Student: The target is an N-terminal phage integrase SAM-like domain-containing protein from Bacillota: MSNKKRVLASQDILRYGRSEDPFDHMPSLEEWLLYFLEHFVRLSAKPNTYASFRSYICSHICPLLGDYPLNDITESILQAYVNIKYERGRLDGRGGLGVKTLKEHIMVLKLSFKRAIQLGIGSYDPC

The starting minibinder is: SEEERNARTLRLLLARMTGEERAVVARFRRVDPDLFRDSVELARVVMRPGDEASLQRALDFLVIAARRRVAEHDAEQRRAQ

Computed backbone of the complex, before any changes:
């Protein structure tokens, strides 16, 4: 079920998603993540979940990765992001982020890349 | 070591920058040394040995990060006045 649904959703997005693509250019990761936050997460998530996603996006992900074009985000870049944040990711400078917090960052990215593919914005899922 | 690899990457990229680009990168390092270190590490991951296009891409992203962070710092300073 989920594999067939995922394949069909990807195929359907390639056929229909370009008409629903809100960008006239390849967005940066930041442009995409802010759109994802405001148009999908805000509308579907509980307020504290939205606040957590916003914090992860604005305070951690975008300062480091936000300027990269969406299609330039590779598995190697995401692995480097995880390694950096694990070693020294705390905003107070007192060490790295815990594994649980990093899994939440990756979950946000994974959900966002799935949605971007669904809308025809990117052609690659680095997760 | 990671520090040695990052230092080599930074030297290579600085040598290819304009004076303006070097100046803003130097300011980036001063205003946010932690983000600077992380940005250089990412630039090294973008850069592939022997690939001139990837070298230019890594340079461009480091300069973009520098300009963004310096502009944020300058705006913060203006609000504090």
């Amino acid at each position: 079920m989920s594999n067939k649904k995922r394949v069909l959703a990807s195929q359907d997005i390639l056929r229909y998603g370009r008409s629903e693509d809100p960008f006239d250019h390849m967005p940066s990761l930041e442009e995409w993540l802010l759109y994802f936050l405001e148009h999908f997460v805000r509308l579907s998530a509980k307020p504290n979940t939205y606040a957590s996603f916003r914090s992860y996006i604005c305070s951690h992900i975008c300062p480091l990765l936000g300027d990269y074009p969406l299609n330039d985000i590779t598995e190697s870049i995401l692995q480097a992001y995880v390694n950096i944040k694990y070693e020294r990711g705390r905003l107070d400078g007192r060490g790295g982020l815990g594994v649980k917090t990093l899994k939440e960052h990756i979950m946000v990215l994974k959900l966002s890349f799935k949605r971007a593919i669904q809308l025809g914005i990117g052609s690659y899922d680095p997760c | 070591s990671e520090e040695e690899r990052n230092a080599r990457t930074l030297r290579l990229l600085l040598a290819r920058m304009t004076g303006e680009e070097r100046a803003v990168v130097a300011r980036f390092r001063r205003v946010d040394p932690d983000l600077f270190r992380d940005s250089v590490e990412l630039a090294r991951v973008v850069m592939r040995p022997g690939d001139e296009a990837s070298l230019q891409r890594a340079l461009d992203f480091l300069v973009i990060a520098a300009r963004r962070r310096v502009a944020e710092h300058d705006a913060e300073q203006r609000r504090a006045q």

How does it sit?

Tutor: Every structure and outcome here is computed, not measured. On binder helix 3, L35, L42, V45 and V46 cover a largely hydrophobic target patch including L64, L65, Y68, I77 and I84, while binder D38 and E41 form salt bridges with target R88. On helix 4, F61 lies against target Y68 and P69, and binder R68 pairs with target E30 and D67. This design is our first reference.

Student: What do T18N and F61A do in the first round?

Tutor: The variant ranks about level, so the reference stays. Alanine keeps phenylalanine's contact with target Y68 but loses P69, while binder R57 gains a possibly compensating salt bridge with target D72. Loop position 18 has no lasting contact either way.

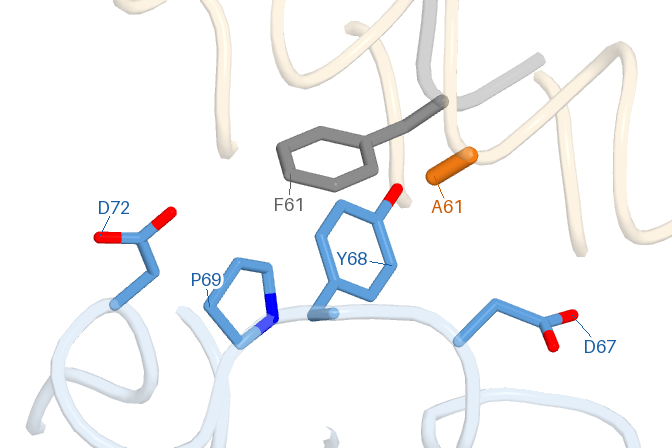
F61A near target Y68 and P69, with the old side chain gray, the new one orange and target residues blue. In every panel, a dashed line is a polar contact in that particular model; only those that persist from model to model count as bonds in the text.

Student: And R37N with F61Y?

Tutor: Predicted binding is weaker. Position 37 loses both its packing and its like-charge encounter with target R88. Tyrosine keeps the ring contacts and hydrogen-bonds to target D72, but binder V45 leaves target I77. Lost packing may outweigh the gains.

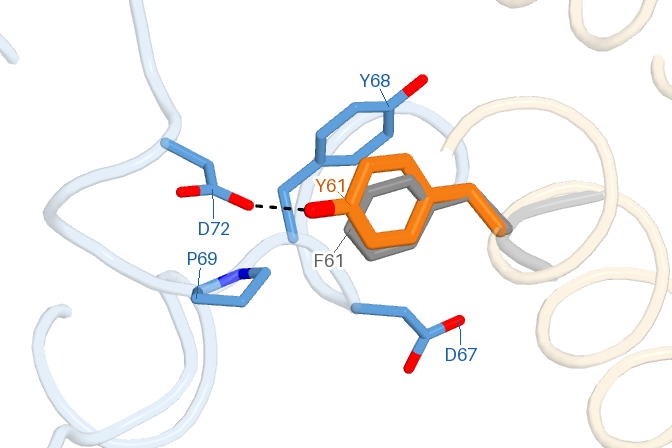
F61Y beside target Y68, P69 and D72.

Student: What about D38P and A65S?

Tutor: That design scores far below the reference, with no reliable placement. D38 had touched target L64 and I84 and paired with R88; binder A65 only grazed target D67. Proline removes the charge and may distort helix 3.

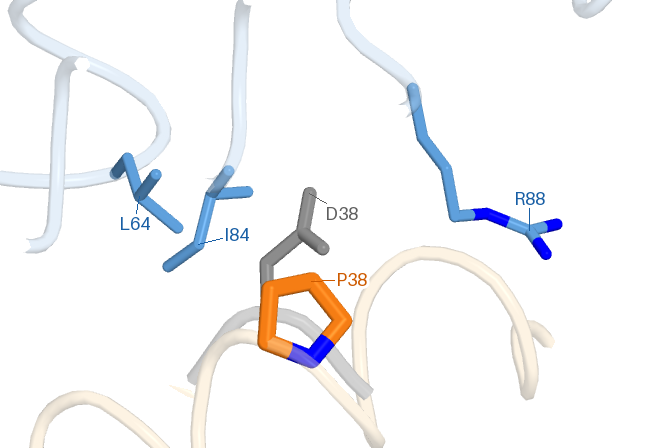
D38P near target L64, I84 and R88.

Student: How do R37L and V45T fare?

Tutor: They rank far lower. Leucine still touches target R88, without the charge repulsion, and threonine retains valine's contacts with target S76, I77 and A80. Burying a hydroxyl may be costly, but the contacts don't explain the drop.

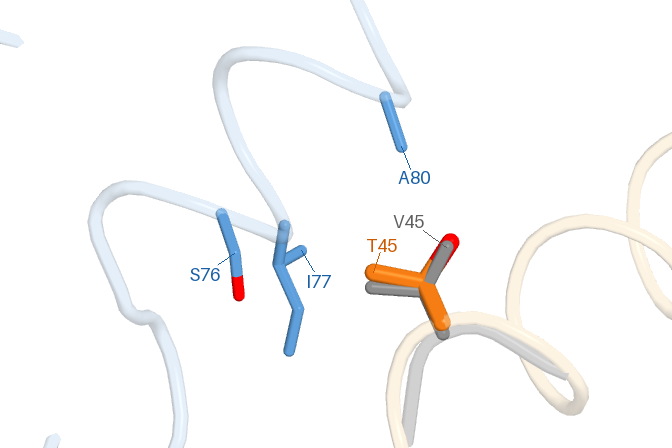
V45T against target S76, I77 and A80.

Student: E41Y with R57E?

Tutor: It is a much poorer predicted binder. Tyrosine touches target A80 and I84 but gives up the R88 salt bridge. Position 57 loses its faint contact with target D72, and binder D38 and F61 each lose some packing.

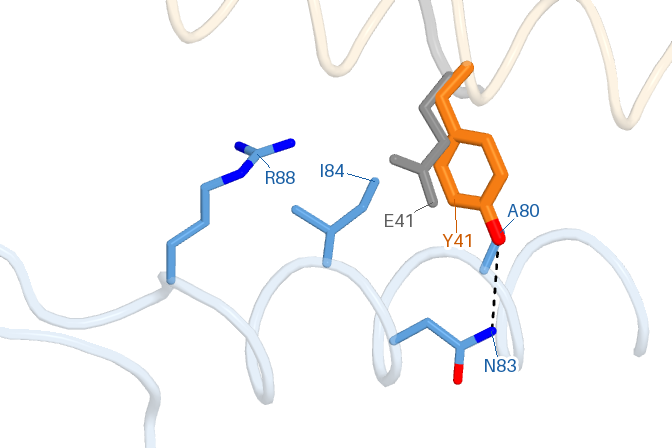
E41Y among target A80, I84 and R88.

Student: What comes of F61R and Q77R?

Tutor: Predicted binding is stronger, and both replacements enter the reference. R61 leaves target P69, keeps Y68 and hydrogen-bonds to the backbone of D67. Binder position 77 makes no steady contact, so the likelier contributor is R61, whose long stem and charged tip seem suited to this acidic edge.

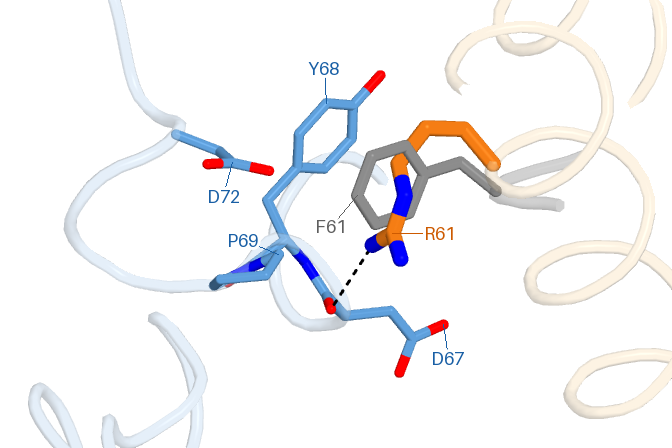
F61R beside target D67, Y68 and P69.

Student: Then R61A and I64V?

Tutor: This pair scores below the new reference. Alanine still touches target Y68, and valine, like isoleucine, touches target D67. The backbone hydrogen bond disappears and binder L42 leaves target I84, losses that new contacts elsewhere apparently don't offset.

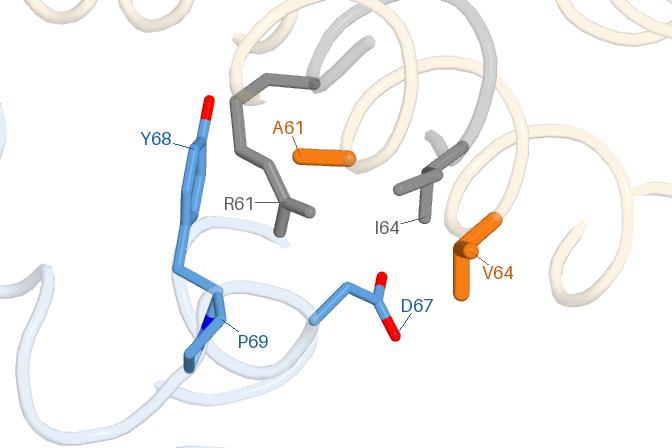
R61A and I64V near target D67 and Y68.

Student: Suppose I64V comes with D38N?

Tutor: The design ranks far lower. Packing persists at both positions, but the salt bridge from 38 to target R88 becomes a hydrogen bond. That suggests the negative charge matters, although neither replacement appears alone.

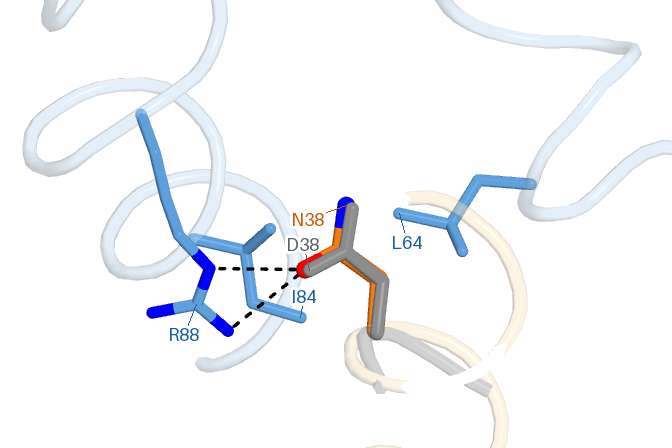
D38N with target L64, I84 and R88.

Student: How about E41D and R61F?

Tutor: Predicted binding is much weaker. Aspartate keeps the contacts with target I84 and R88, while phenylalanine trades the hydrogen bond to target D67 for packing against P69 and D72. That trade, or strain from the shorter acid, could contribute.

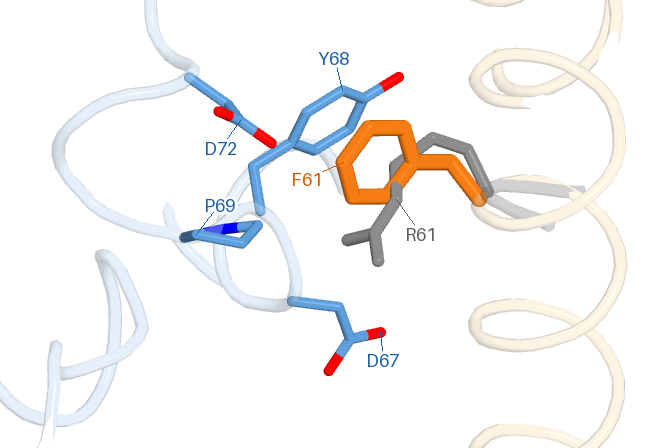
R61F beside target D67, Y68, P69 and D72.

Student: And E41Y with L42K?

Tutor: The variant scores far below the reference and cannot be placed confidently. L42 had nestled against target L64, L65 and I84, where lysine would probably bury a charge. Tyrosine also removes an acidic partner for target R88.

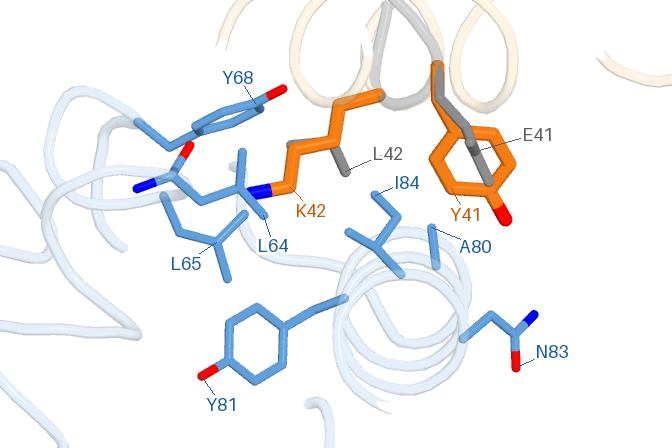
L42K and E41Y laid onto the earlier pose, near target L64, L65 and I84.

Student: What happens with E41W and R68N?

Tutor: They make a far poorer predicted binder. Tryptophan lies against target N83, I84 and E87, losing the R88 salt bridge. N68 offers only a hydrogen bond to target D67, whereas arginine paired with target E30 and D67 and reached the backbone of C62.

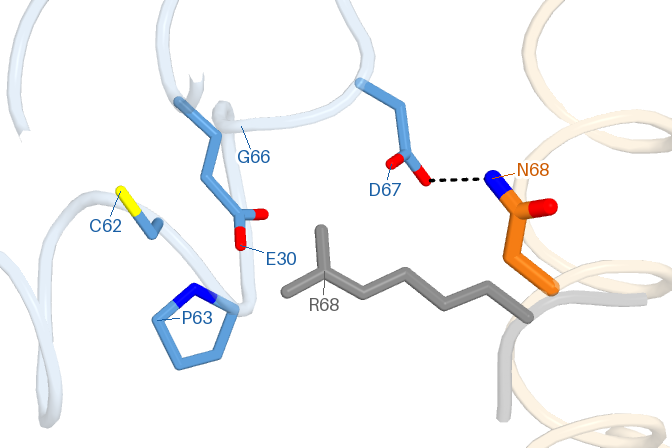
R68N near target E30, C62 and D67.

Student: E41T and M47A?

Tutor: This design ranks higher and becomes the reference. Threonine stays against target I84 without the R88 salt bridge, so that bridge appears dispensable. Loop position 47 has no stable contact before or after, and the contacts leave the gain unexplained.

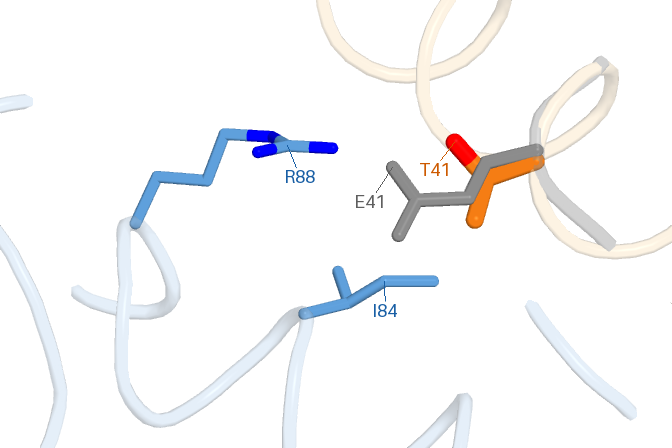
E41T beside target I84 and R88.

Student: What do S39I and A65P give?

Tutor: A better predicted binder, so both carry forward. Serine only brushed target L64, while isoleucine packs against it, plausibly extending the hydrophobic interface. Proline, like alanine, grazes target D67. Binder L42 gains target A80, and binder R61 pairs with target D72, though binder R61 and R68 lose their hydrogen bonds to the target backbone. Neither replacement can take sole credit.

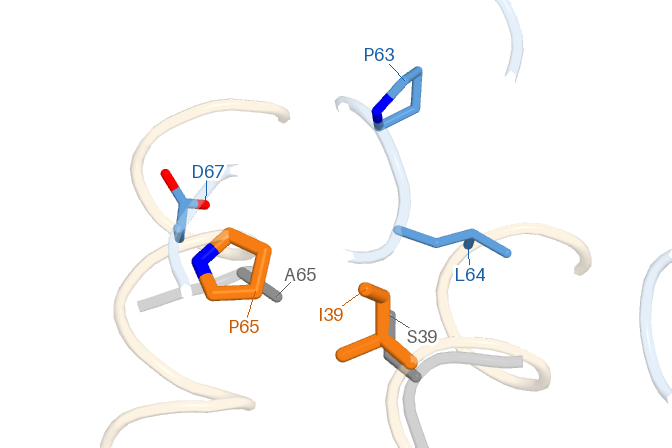
S39I and A65P near target L64 and D67.

Student: How does the round with E2I and L42F go?

Tutor: Predicted binding is far weaker. Binder E2, on helix 1, had paired with target R88 while lying near the like-charged E87; isoleucine does neither. Phenylalanine adds target Y68, I77 and Y81 to leucine's contacts, but binder R37, T41 and V46 lose packing, as though the ring crowds its neighbors away.

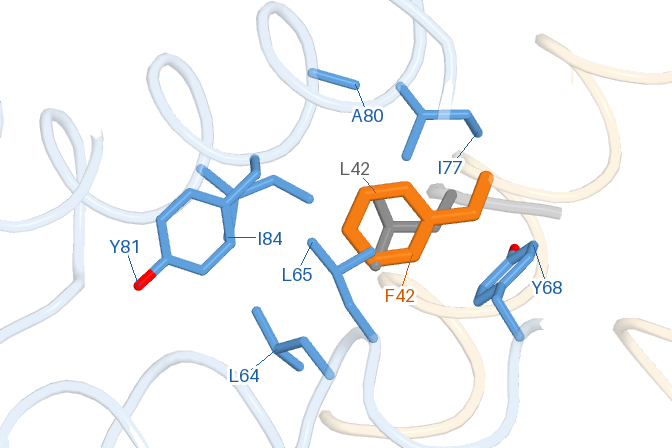
L42F among target L64, Y68, I77 and Y81.

Student: What about R57K and R68E?

Tutor: They rank far lower, with no dependable pose. R57 only skimmed target D72, but binder R68 paired with target E30 and D67, which would probably repel glutamate.

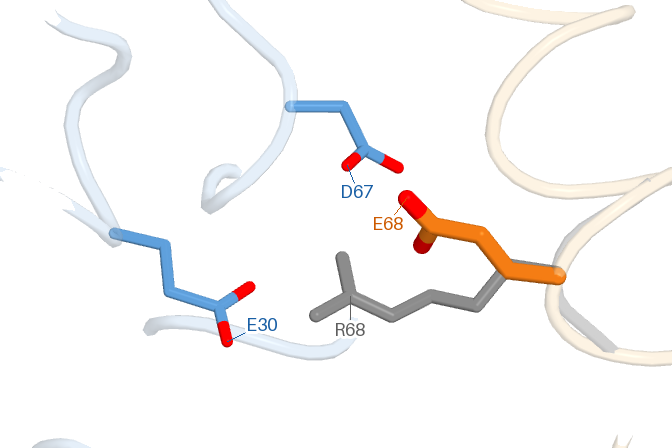
R68E laid onto the earlier pose, beside target E30 and D67.

Student: And R37I with L42Y?

Tutor: This one scores far below the reference, and its placement is uncertain. R37 had rested against target R88. Tyrosine may be too large and polar for leucine's seat among target L64, L65, A80 and I84.

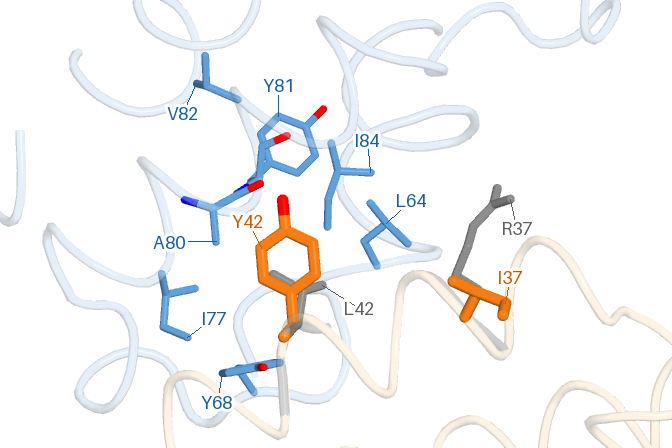
L42Y and R37I laid onto the earlier pose, with target L64, A80 and I84.

Student: L42I and V45K?

Tutor: The result is a much poorer predicted binder. Isoleucine exchanges target A80 for Y68 and I77, while lysine abandons valine's contacts with target S76 and I77 for A80. Altered branching or a charge beside the hydrophobic patch could be responsible.

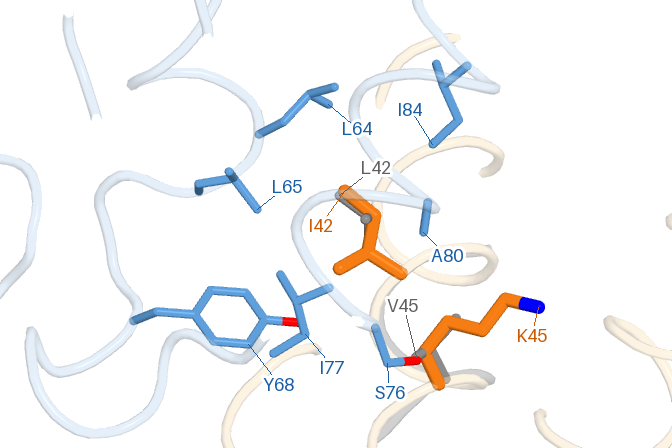
L42I and V45K near target Y68, S76, I77 and A80.

Student: Which design is best overall?

Tutor: The one carrying S39I, E41T, M47A, F61R, A65P and Q77R, which ranks far above the start and has a confidently predicted interface: SEEERNARTLRLLLARMTGEERAVVARFRRVDPDLFRDIVTLARVVARPGDEASLQRALDRLVIPARRRVAEHDAERRRAQ

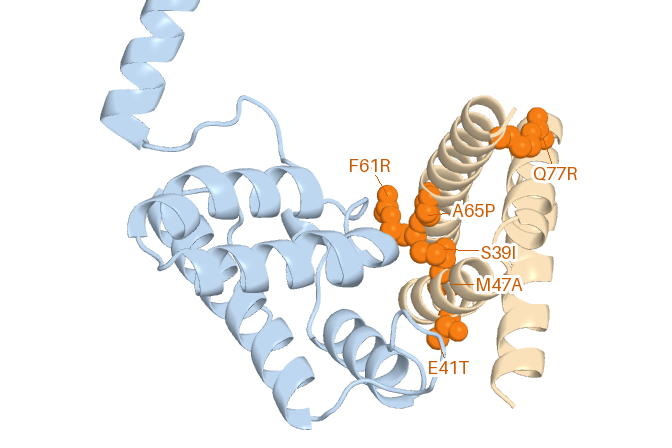
The final complex, with the target pale blue, the binder pale orange and side chains changed from the start as orange spheres.

Student: So what does this target want?

Tutor: Because replacements come in pairs, individual preferences are inferences. The predictions favor aliphatic side chains along binder helix 3: I39 against target L64, binder L42 in the middle of the hydrophobic patch, and V45 and V46 by target I77. A compact threonine serves at 41.

Around that core they favor complementary charges: binder D38 for target R88, binder R68 for target E30 and D67, and binder R61 lying along target Y68 to reach D72.

They disfavor designs with aromatic rings at binder 41 or 42, lysine at 42, polar side chains at 45, or loss of the acid at 38 or the arginine at 68.